# Redesigning an antibody Fv against YhbY

The target is the ribosome assembly RNA-binding protein YhbY from Legionellales.

Target sequence: MNKEQLLQLKKNAHHLKPVILIGQKGLSDAVMNETDVALNAHECIKVKVSGCERDERPMIINTLCESLNATLIDTIGHIAVIYRKNDKKSR

Starting Fv, numbered sequentially along each chain: VH: QVQLTESGPGLVAPSQSLSITCTVSGFSLTSHSVHWVRQPPGKGLEWLVVIIGEHQTAYNSALKSRLSISKDNSKSQVFLKMNSLQTDDTAMYYCAREASFDYWGQGTTLTVSS VL: DIELTQSPATLSVTPGDSVSLSCRASQSVDDYLHWYQQKSHESPRLLIKYADELMSGIPSRFSGSGSGTDFTLSINSVETEDFGMYFCQQNRQSPITFGGGTKLEIK

Here is the predicted structure of the unmutated complex.
């Protein structure tokens, strides 16, 4: 992903509402599946992480992105913007 | 009182596998991440792997093909396995709590030697 | 991977001196930068988390500053129990990485 694409994704993300909410229970198979579905549908989504200690938030987001082959675009407080290109849009 | 304690085999031959256990007390494995970090003799620290949440994991990509981590919440235990050991895997192996490593175990030494 | 570069590699000082240890990140880690002390044959001990938050039980002569890529650990009036290794560590992104360390030793 080049710098121009990254900046455009950050700008577009300002208007998004969180689609995935990760609460006190943290990461789970249900969260992973729900996030995978959201990435397939929208490619760029907001994930809100709440109910955990501050230093767990980066680990939650980085673990989520690694497992789903997603890219972290930006973080704003408790919200992460993550992106994954939908392969079905390529022939 | 938060406490972590590692236990492992001490001496292992090359090409064999490492299995070490971190036993924790004073906190729940469901609410805090646990990490494995190693330190070769006289050298710096290398992060290996985390287990977090239900059973989700993230690995140091350089070692991912040889590592696995799991836990048993009811026993308050975290398990590390490393395959295909070589002499440069000789190190002190620590488990630590949280990504800011606020609590560490005392470590367990692994020596990989013929 | 985010590389953390610590300097100097060794500081030789007399008790009572004040010192600053540097940690530089290859890209921004915001304030997700933590400092550890490790004495011979011991586990690391967390001194400061989030760049400047002094941990309970750590003497007030220790302090941290910085954000982004440049961070400093300061020790005002070094005491004999302060000699040992000092590491920085980031958890802004995976993999978690450590600096190579600064050895604080008696002159």

Every structure and binding outcome here is a computed prediction, not a laboratory measurement.

## Light-chain Y32H

With light-chain Y32H, predicted binding stays about the same. This CDR-L1 tyrosine rests against target P58, and histidine does too, which suggests a smaller ring is enough to cover the proline. The starting Fv remains the best design so far.

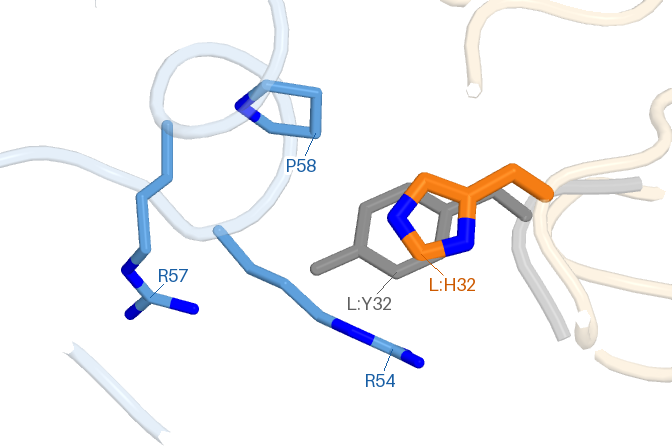
Light-chain Y32H beside target R54, R57 and P58, with the old side chain gray, the new one orange and target residues blue. Each close-up shows one of several predicted models, with close polar atoms joined by dashes; the discussion ignores those that don't recur across predictions.

## Heavy-chain T57I

Modelling heavy-chain T57I suggests essentially unchanged binding. In CDR-H2, threonine only grazes target T63 and S67, and isoleucine grazes T63 alone, so the added hydrophobic surface apparently has little to cover. Neighboring contacts rearrange without a net benefit, and threonine stays.

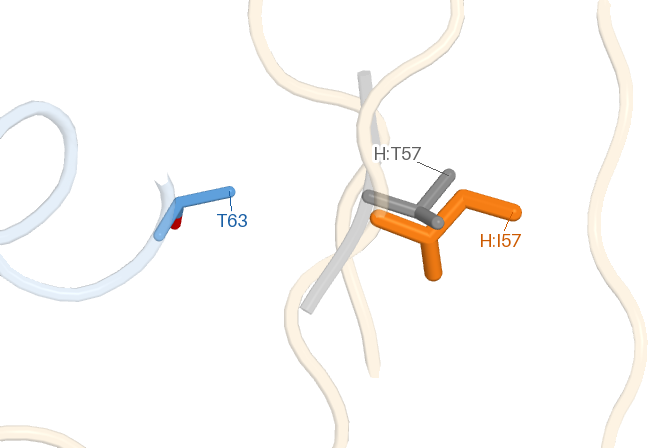
Heavy-chain T57I near target T63.

## Heavy-chain T57Y, Y59W and S100P with light-chain Y32F

Against the best design so far, combining heavy-chain T57Y, Y59W and S100P with light-chain Y32F is predicted to be far worse. Beforehand, heavy-chain T57 and Y59 sit at the fringe of the interface, heavy-chain S100 hydrogen-bonds to target D55, and light-chain Y32 lies against target P58.

The new design cannot be placed reliably on the target, so its contacts offer no explanation and no single replacement can be blamed. The combination is dropped.

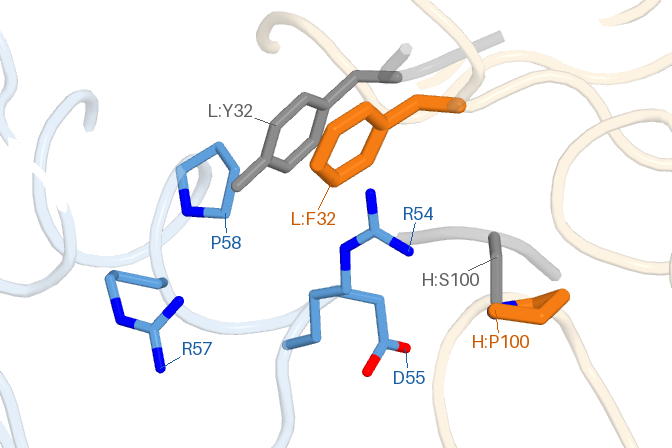
Light-chain Y32F and heavy-chain S100P with target R54, D55, R57 and P58.

## Heavy-chain G53S

The heavy-chain G53S design shows about the same predicted binding. This CDR-H2 glycine brushes target L27, whereas serine brushes K25 as the Fv shifts on the target. Heavy-chain H35 trades packing on target M59 for a hydrogen bond to E56, and heavy-chain I52 loses target I60 and T63. Gains and losses seem to cancel, and glycine stays.

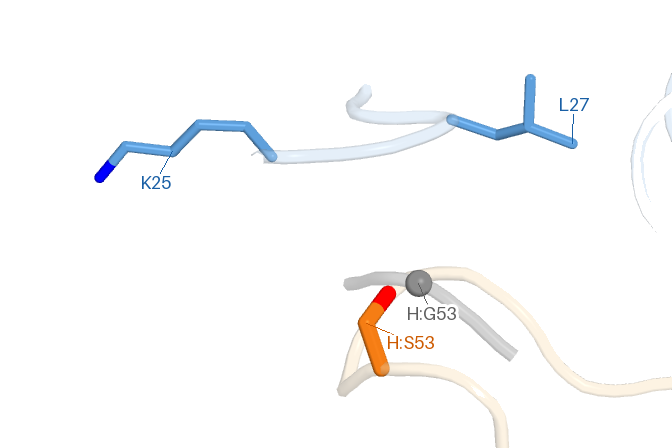
Heavy-chain G53S near target K25 and L27.

## Heavy-chain S100P

On its own, heavy-chain S100P is expected to leave the Fv binding more tightly. The CDR-H3 serine hydrogen-bonds to target D55 through both backbone and side chain. Proline gives up those bonds and packs against D55, while heavy-chain S33 gains a backbone hydrogen bond to target E56.

Proline restricts the backbone, so it may hold the loop in a shape that suits this helix. A replacement from an unsuccessful combination can evidently help alone, and S100P is carried forward.

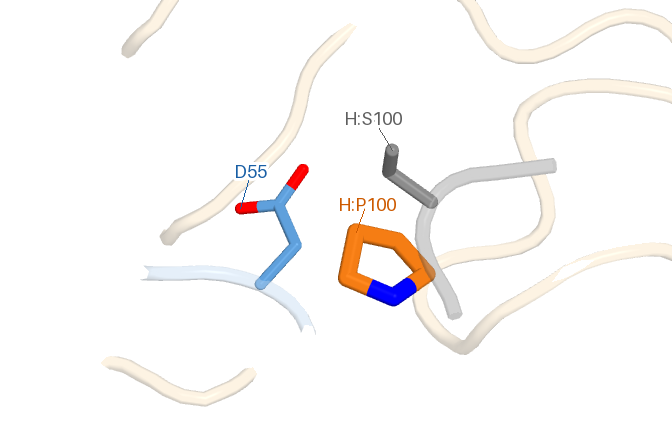
Heavy-chain S100P beside target D55.

## Heavy-chain E98Q

Set against the best design so far, heavy-chain E98Q comes out ahead in predicted binding. The CDR-H3 glutamate holds a negative charge close to target E53, D55 and E56, all acidic themselves. Glutamine is similar in size but neutral, and it settles against D55. Light-chain S94 also picks up contact with target E66.

Relief of charge repulsion is the likely reason for the gain, and E98Q is kept.

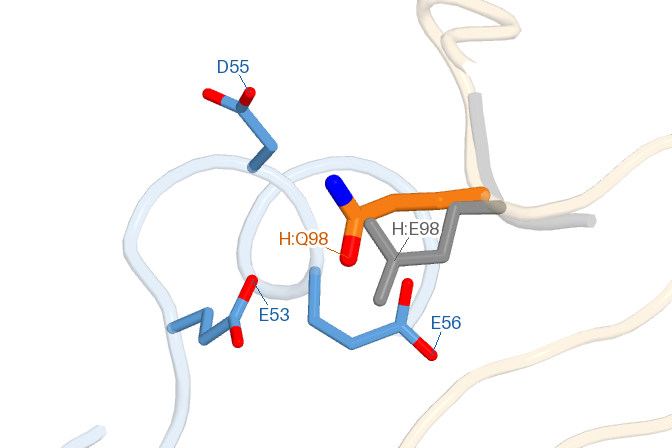
Heavy-chain E98Q with target E53, D55 and E56.

## Heavy-chain G53D

If the Fv takes on heavy-chain G53D, its binding is predicted to suffer greatly. Glycine only skims target K25 and L27, while aspartate hydrogen-bonds to the L27 backbone. Despite this and other new contacts, CDR-H1 loses ground: heavy-chain H32 lets go of target E53, and heavy-chain S33 loses its backbone bond to target E56.

Fitting a charged side chain here may pull that loop off the acidic patch. Glycine is retained.

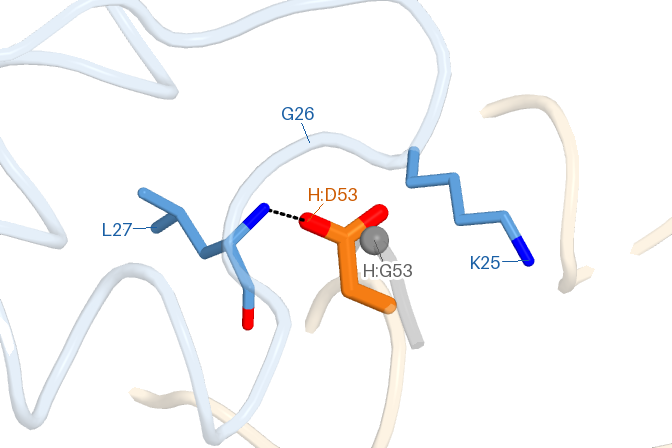
Heavy-chain G53D beside target K25, G26 and L27.

## Heavy-chain Q56F

The prediction for heavy-chain Q56F points to poorer binding. In CDR-H2, glutamine lies against target L27, S28 and M32 and hydrogen-bonds to D29. Phenylalanine touches all of these but cannot make the bond, and light-chain S94 loses contact with target E66. A nonpolar ring is probably a poor partner for the D29 carboxylate, and the replacement is discarded.

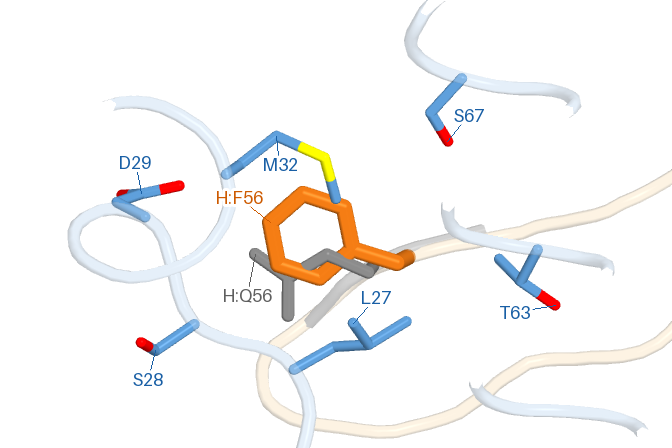
Heavy-chain Q56F with target L27, S28, D29 and M32.

## Light-chain Q93L

Light-chain Q93L is expected to leave the Fv binding about as tightly as before. The CDR-L3 glutamine hardly reaches target N62, whereas leucine packs against L72 on a target strand. That hydrophobic pairing may be offset by light-chain S94 losing target E66. The best design so far is unchanged.

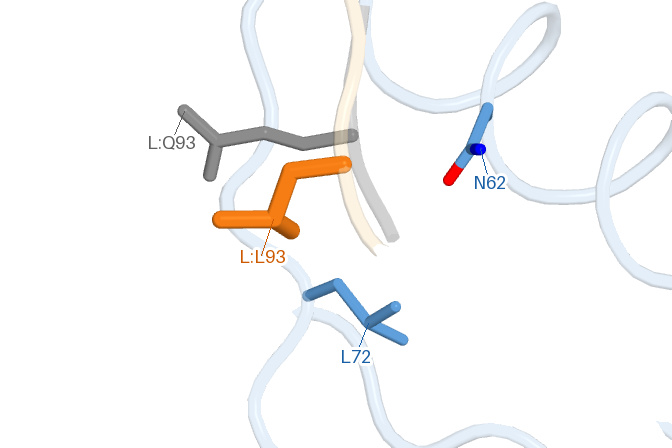
Light-chain Q93L near target N62 and L72.

## Heavy-chain G53P

Compared with the best design so far, heavy-chain G53P is predicted to bind worse. Glycine's faint contact with target K25 and L27 disappears, and proline finds no lasting partner. Its neighbors gain packing around target L27, but heavy-chain H32 loses target E53 and heavy-chain S33 loses its backbone bond to target E56.

Aspartate brings the same losses, while serine is tolerated in an earlier design. This turn may need a small, neutral residue that leaves the backbone flexible, and glycine stays.

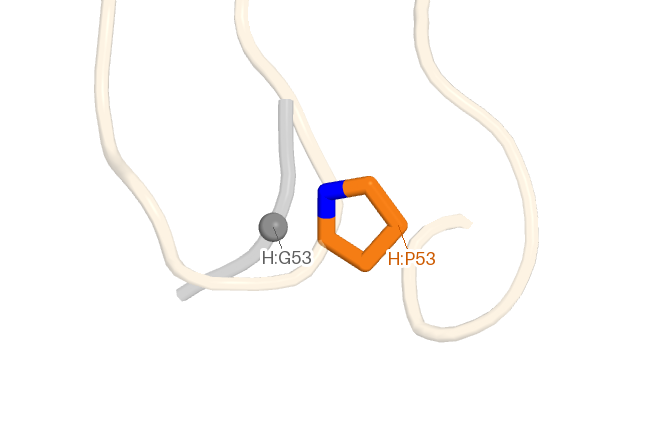
Heavy-chain G53P, with the old binder laid onto the new pose and no target residue close enough to draw.

## Light-chain D30S

The light-chain D30S design shows little change in modelled binding. Neither residue at this CDR-L1 position keeps steady contact with the target, although heavy-chain T57 gains a backbone hydrogen bond to target S67. Removing a negative charge seems to matter little away from the target's acidic residues. The replacement is not kept.

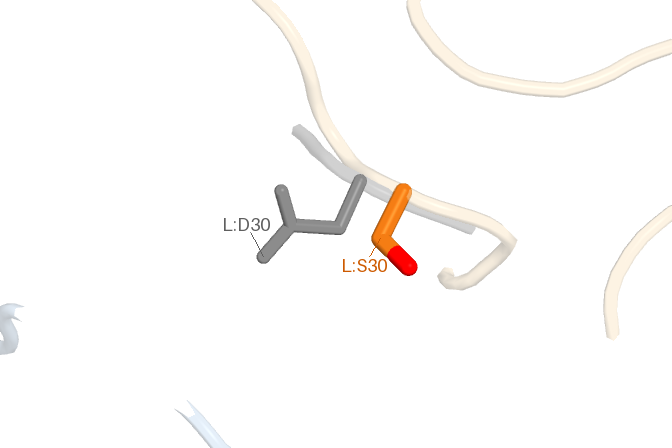
Light-chain D30S, with no target residue close enough to draw.

## Heavy-chain Q56H

Heavy-chain Q56H is predicted to leave binding roughly as tight. Like glutamine, histidine lies against target L27, S28 and M32 and hydrogen-bonds to D29. A ring therefore appears to fit here, which suggests that phenylalanine's drawback is the missing polar group. With no clear gain, glutamine stays.

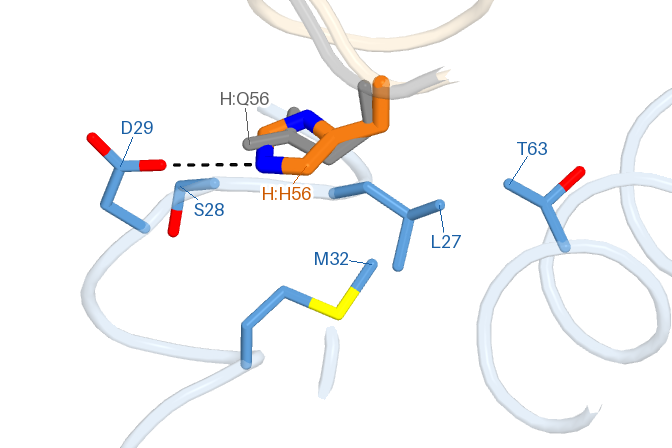
Heavy-chain Q56H with target L27, S28, D29 and M32.

## Light-chain R92Y

Next to the best design so far, light-chain R92Y falls behind in predicted binding. The CDR-L3 arginine packs against target L72 and hydrogen-bonds to its backbone. Tyrosine makes only glancing contact with N62 and L72, and light-chain S94 loses target E66. The rigid ring probably cannot follow arginine's long, flexible reach to the strand, and arginine is retained.

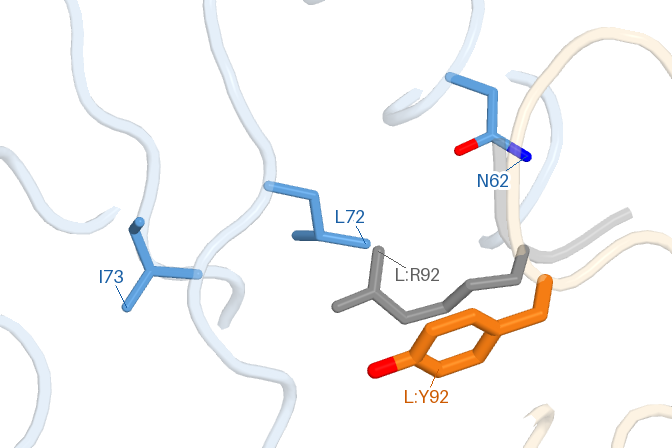
Light-chain R92Y near target N62, L72 and I73.

## Heavy-chain D102R with light-chain Y32H, N91L and Q93L

If the Fv takes on heavy-chain D102R together with light-chain Y32H, N91L and Q93L, its binding is predicted to improve. In CDR-L3, N91L exchanges a backbone hydrogen bond to target N62 for packing on P58 and M59, a nonpolar stretch of helix that suits leucine. Light-chain L93 reaches target L72, and light-chain H32 preserves the contact with target P58.

Heavy-chain position 102, in CDR-H3, has no steady target contact either way, though a positive charge might complement this acidic site from a distance. Elsewhere, heavy-chain Q98 and Y59 gain hydrogen bonds to target E53 and E66 respectively, while heavy-chain A99 loses target M59.

Y32H and Q93L each make little difference alone, but the other replacements are not tested separately, so the credit belongs to the set. All four are carried forward.

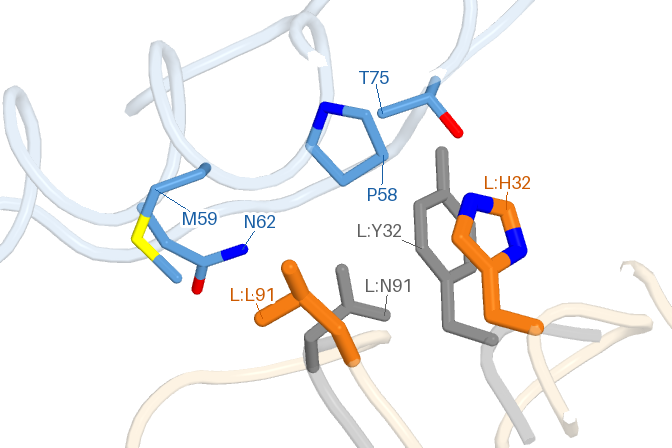
Light-chain N91L and Y32H with target P58, M59, N62 and T75.

## Light-chain L91F

Modelling light-chain L91F suggests weaker binding. Phenylalanine keeps leucine's contacts with target P58 and M59 and extends to N62. However, light-chain H32 loses target P58, and light-chain R92 swaps its backbone bond to target N62 for a hydrogen bond to T75. The larger ring may crowd its neighbors off the helix, and leucine stays.

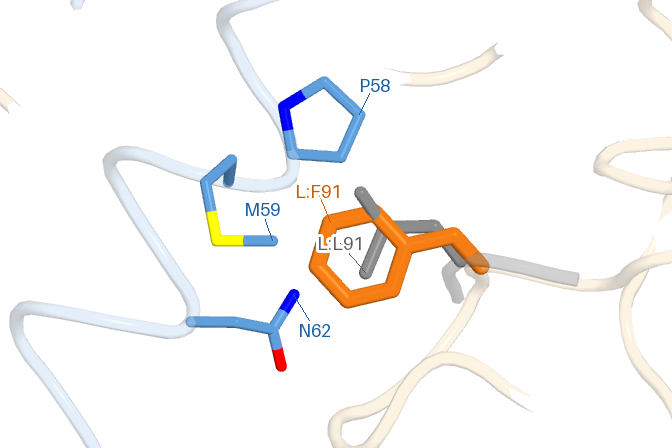
Light-chain L91F beside target P58, M59 and N62.

## Light-chain E53G

Relative to the best design so far, light-chain E53G is predicted to be about equivalent. The CDR-L2 glutamate forms a salt bridge with target R54, and glycine makes no lasting contact. The contacts do not explain why this costs so little, although salt bridges exposed to water often contribute only modestly. Glutamate is retained.

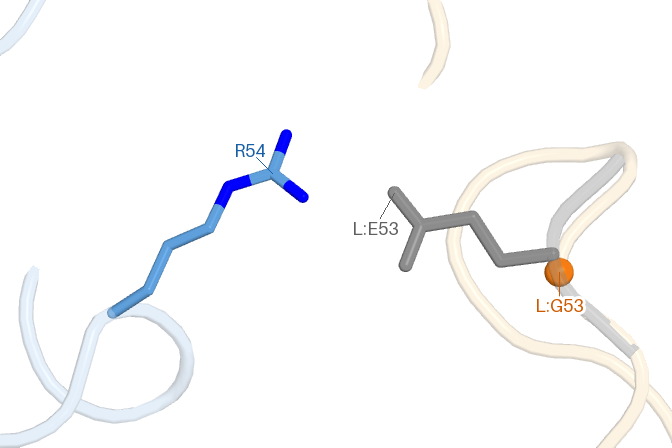
Light-chain E53G near target R54.

## The final design

The overall best design carries heavy-chain E98Q, S100P and D102R with light-chain Y32H, N91L and Q93L. It is predicted to bind far better than the starting Fv, and its interface is modelled with confidence.

Final sequence: VH: QVQLTESGPGLVAPSQSLSITCTVSGFSLTSHSVHWVRQPPGKGLEWLVVIIGEHQTAYNSALKSRLSISKDNSKSQVFLKMNSLQTDDTAMYYCARQAPFRYWGQGTTLTVSS VL: DIELTQSPATLSVTPGDSVSLSCRASQSVDDHLHWYQQKSHESPRLLIKYADELMSGIPSRFSGSGSGTDFTLSINSVETEDFGMYFCQQLRLSPITFGGGTKLEIK

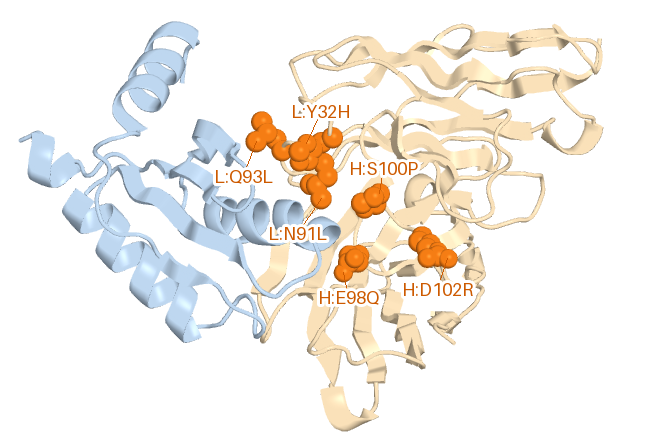
The final complex, with the target pale blue, the binder pale orange and side chains that differ from the start as orange spheres.

## What this target wants from a binder

At the acidic patch of target E53, D55 and E56, the predictions favor neutral glutamine at heavy-chain 98 and proline at heavy-chain 100, with hydrogen bonds from heavy-chain H32 and S33 intact.

Around target P58 and M59, they favor nonpolar packing. Heavy-chain H35, V50 and I52 and light-chain I96 surround M59, while either tyrosine or histidine at light-chain 32 covers P58. Leucine at light-chain 91 spans both, and leucine at light-chain 93 meets target L72, though these leucines show a benefit only as part of a combination.

Toward the edges, they favor a hydrogen-bonding glutamine or histidine at heavy-chain 56 for target D29, and arginine at light-chain 92 near target N62 and L72. Heavy-chain 53 is best left small and flexible, as glycine or perhaps serine.

The predictions argue against glutamate at heavy-chain 98, aspartate or proline at heavy-chain 53, phenylalanine at heavy-chain 56 or light-chain 91, and tyrosine at light-chain 92.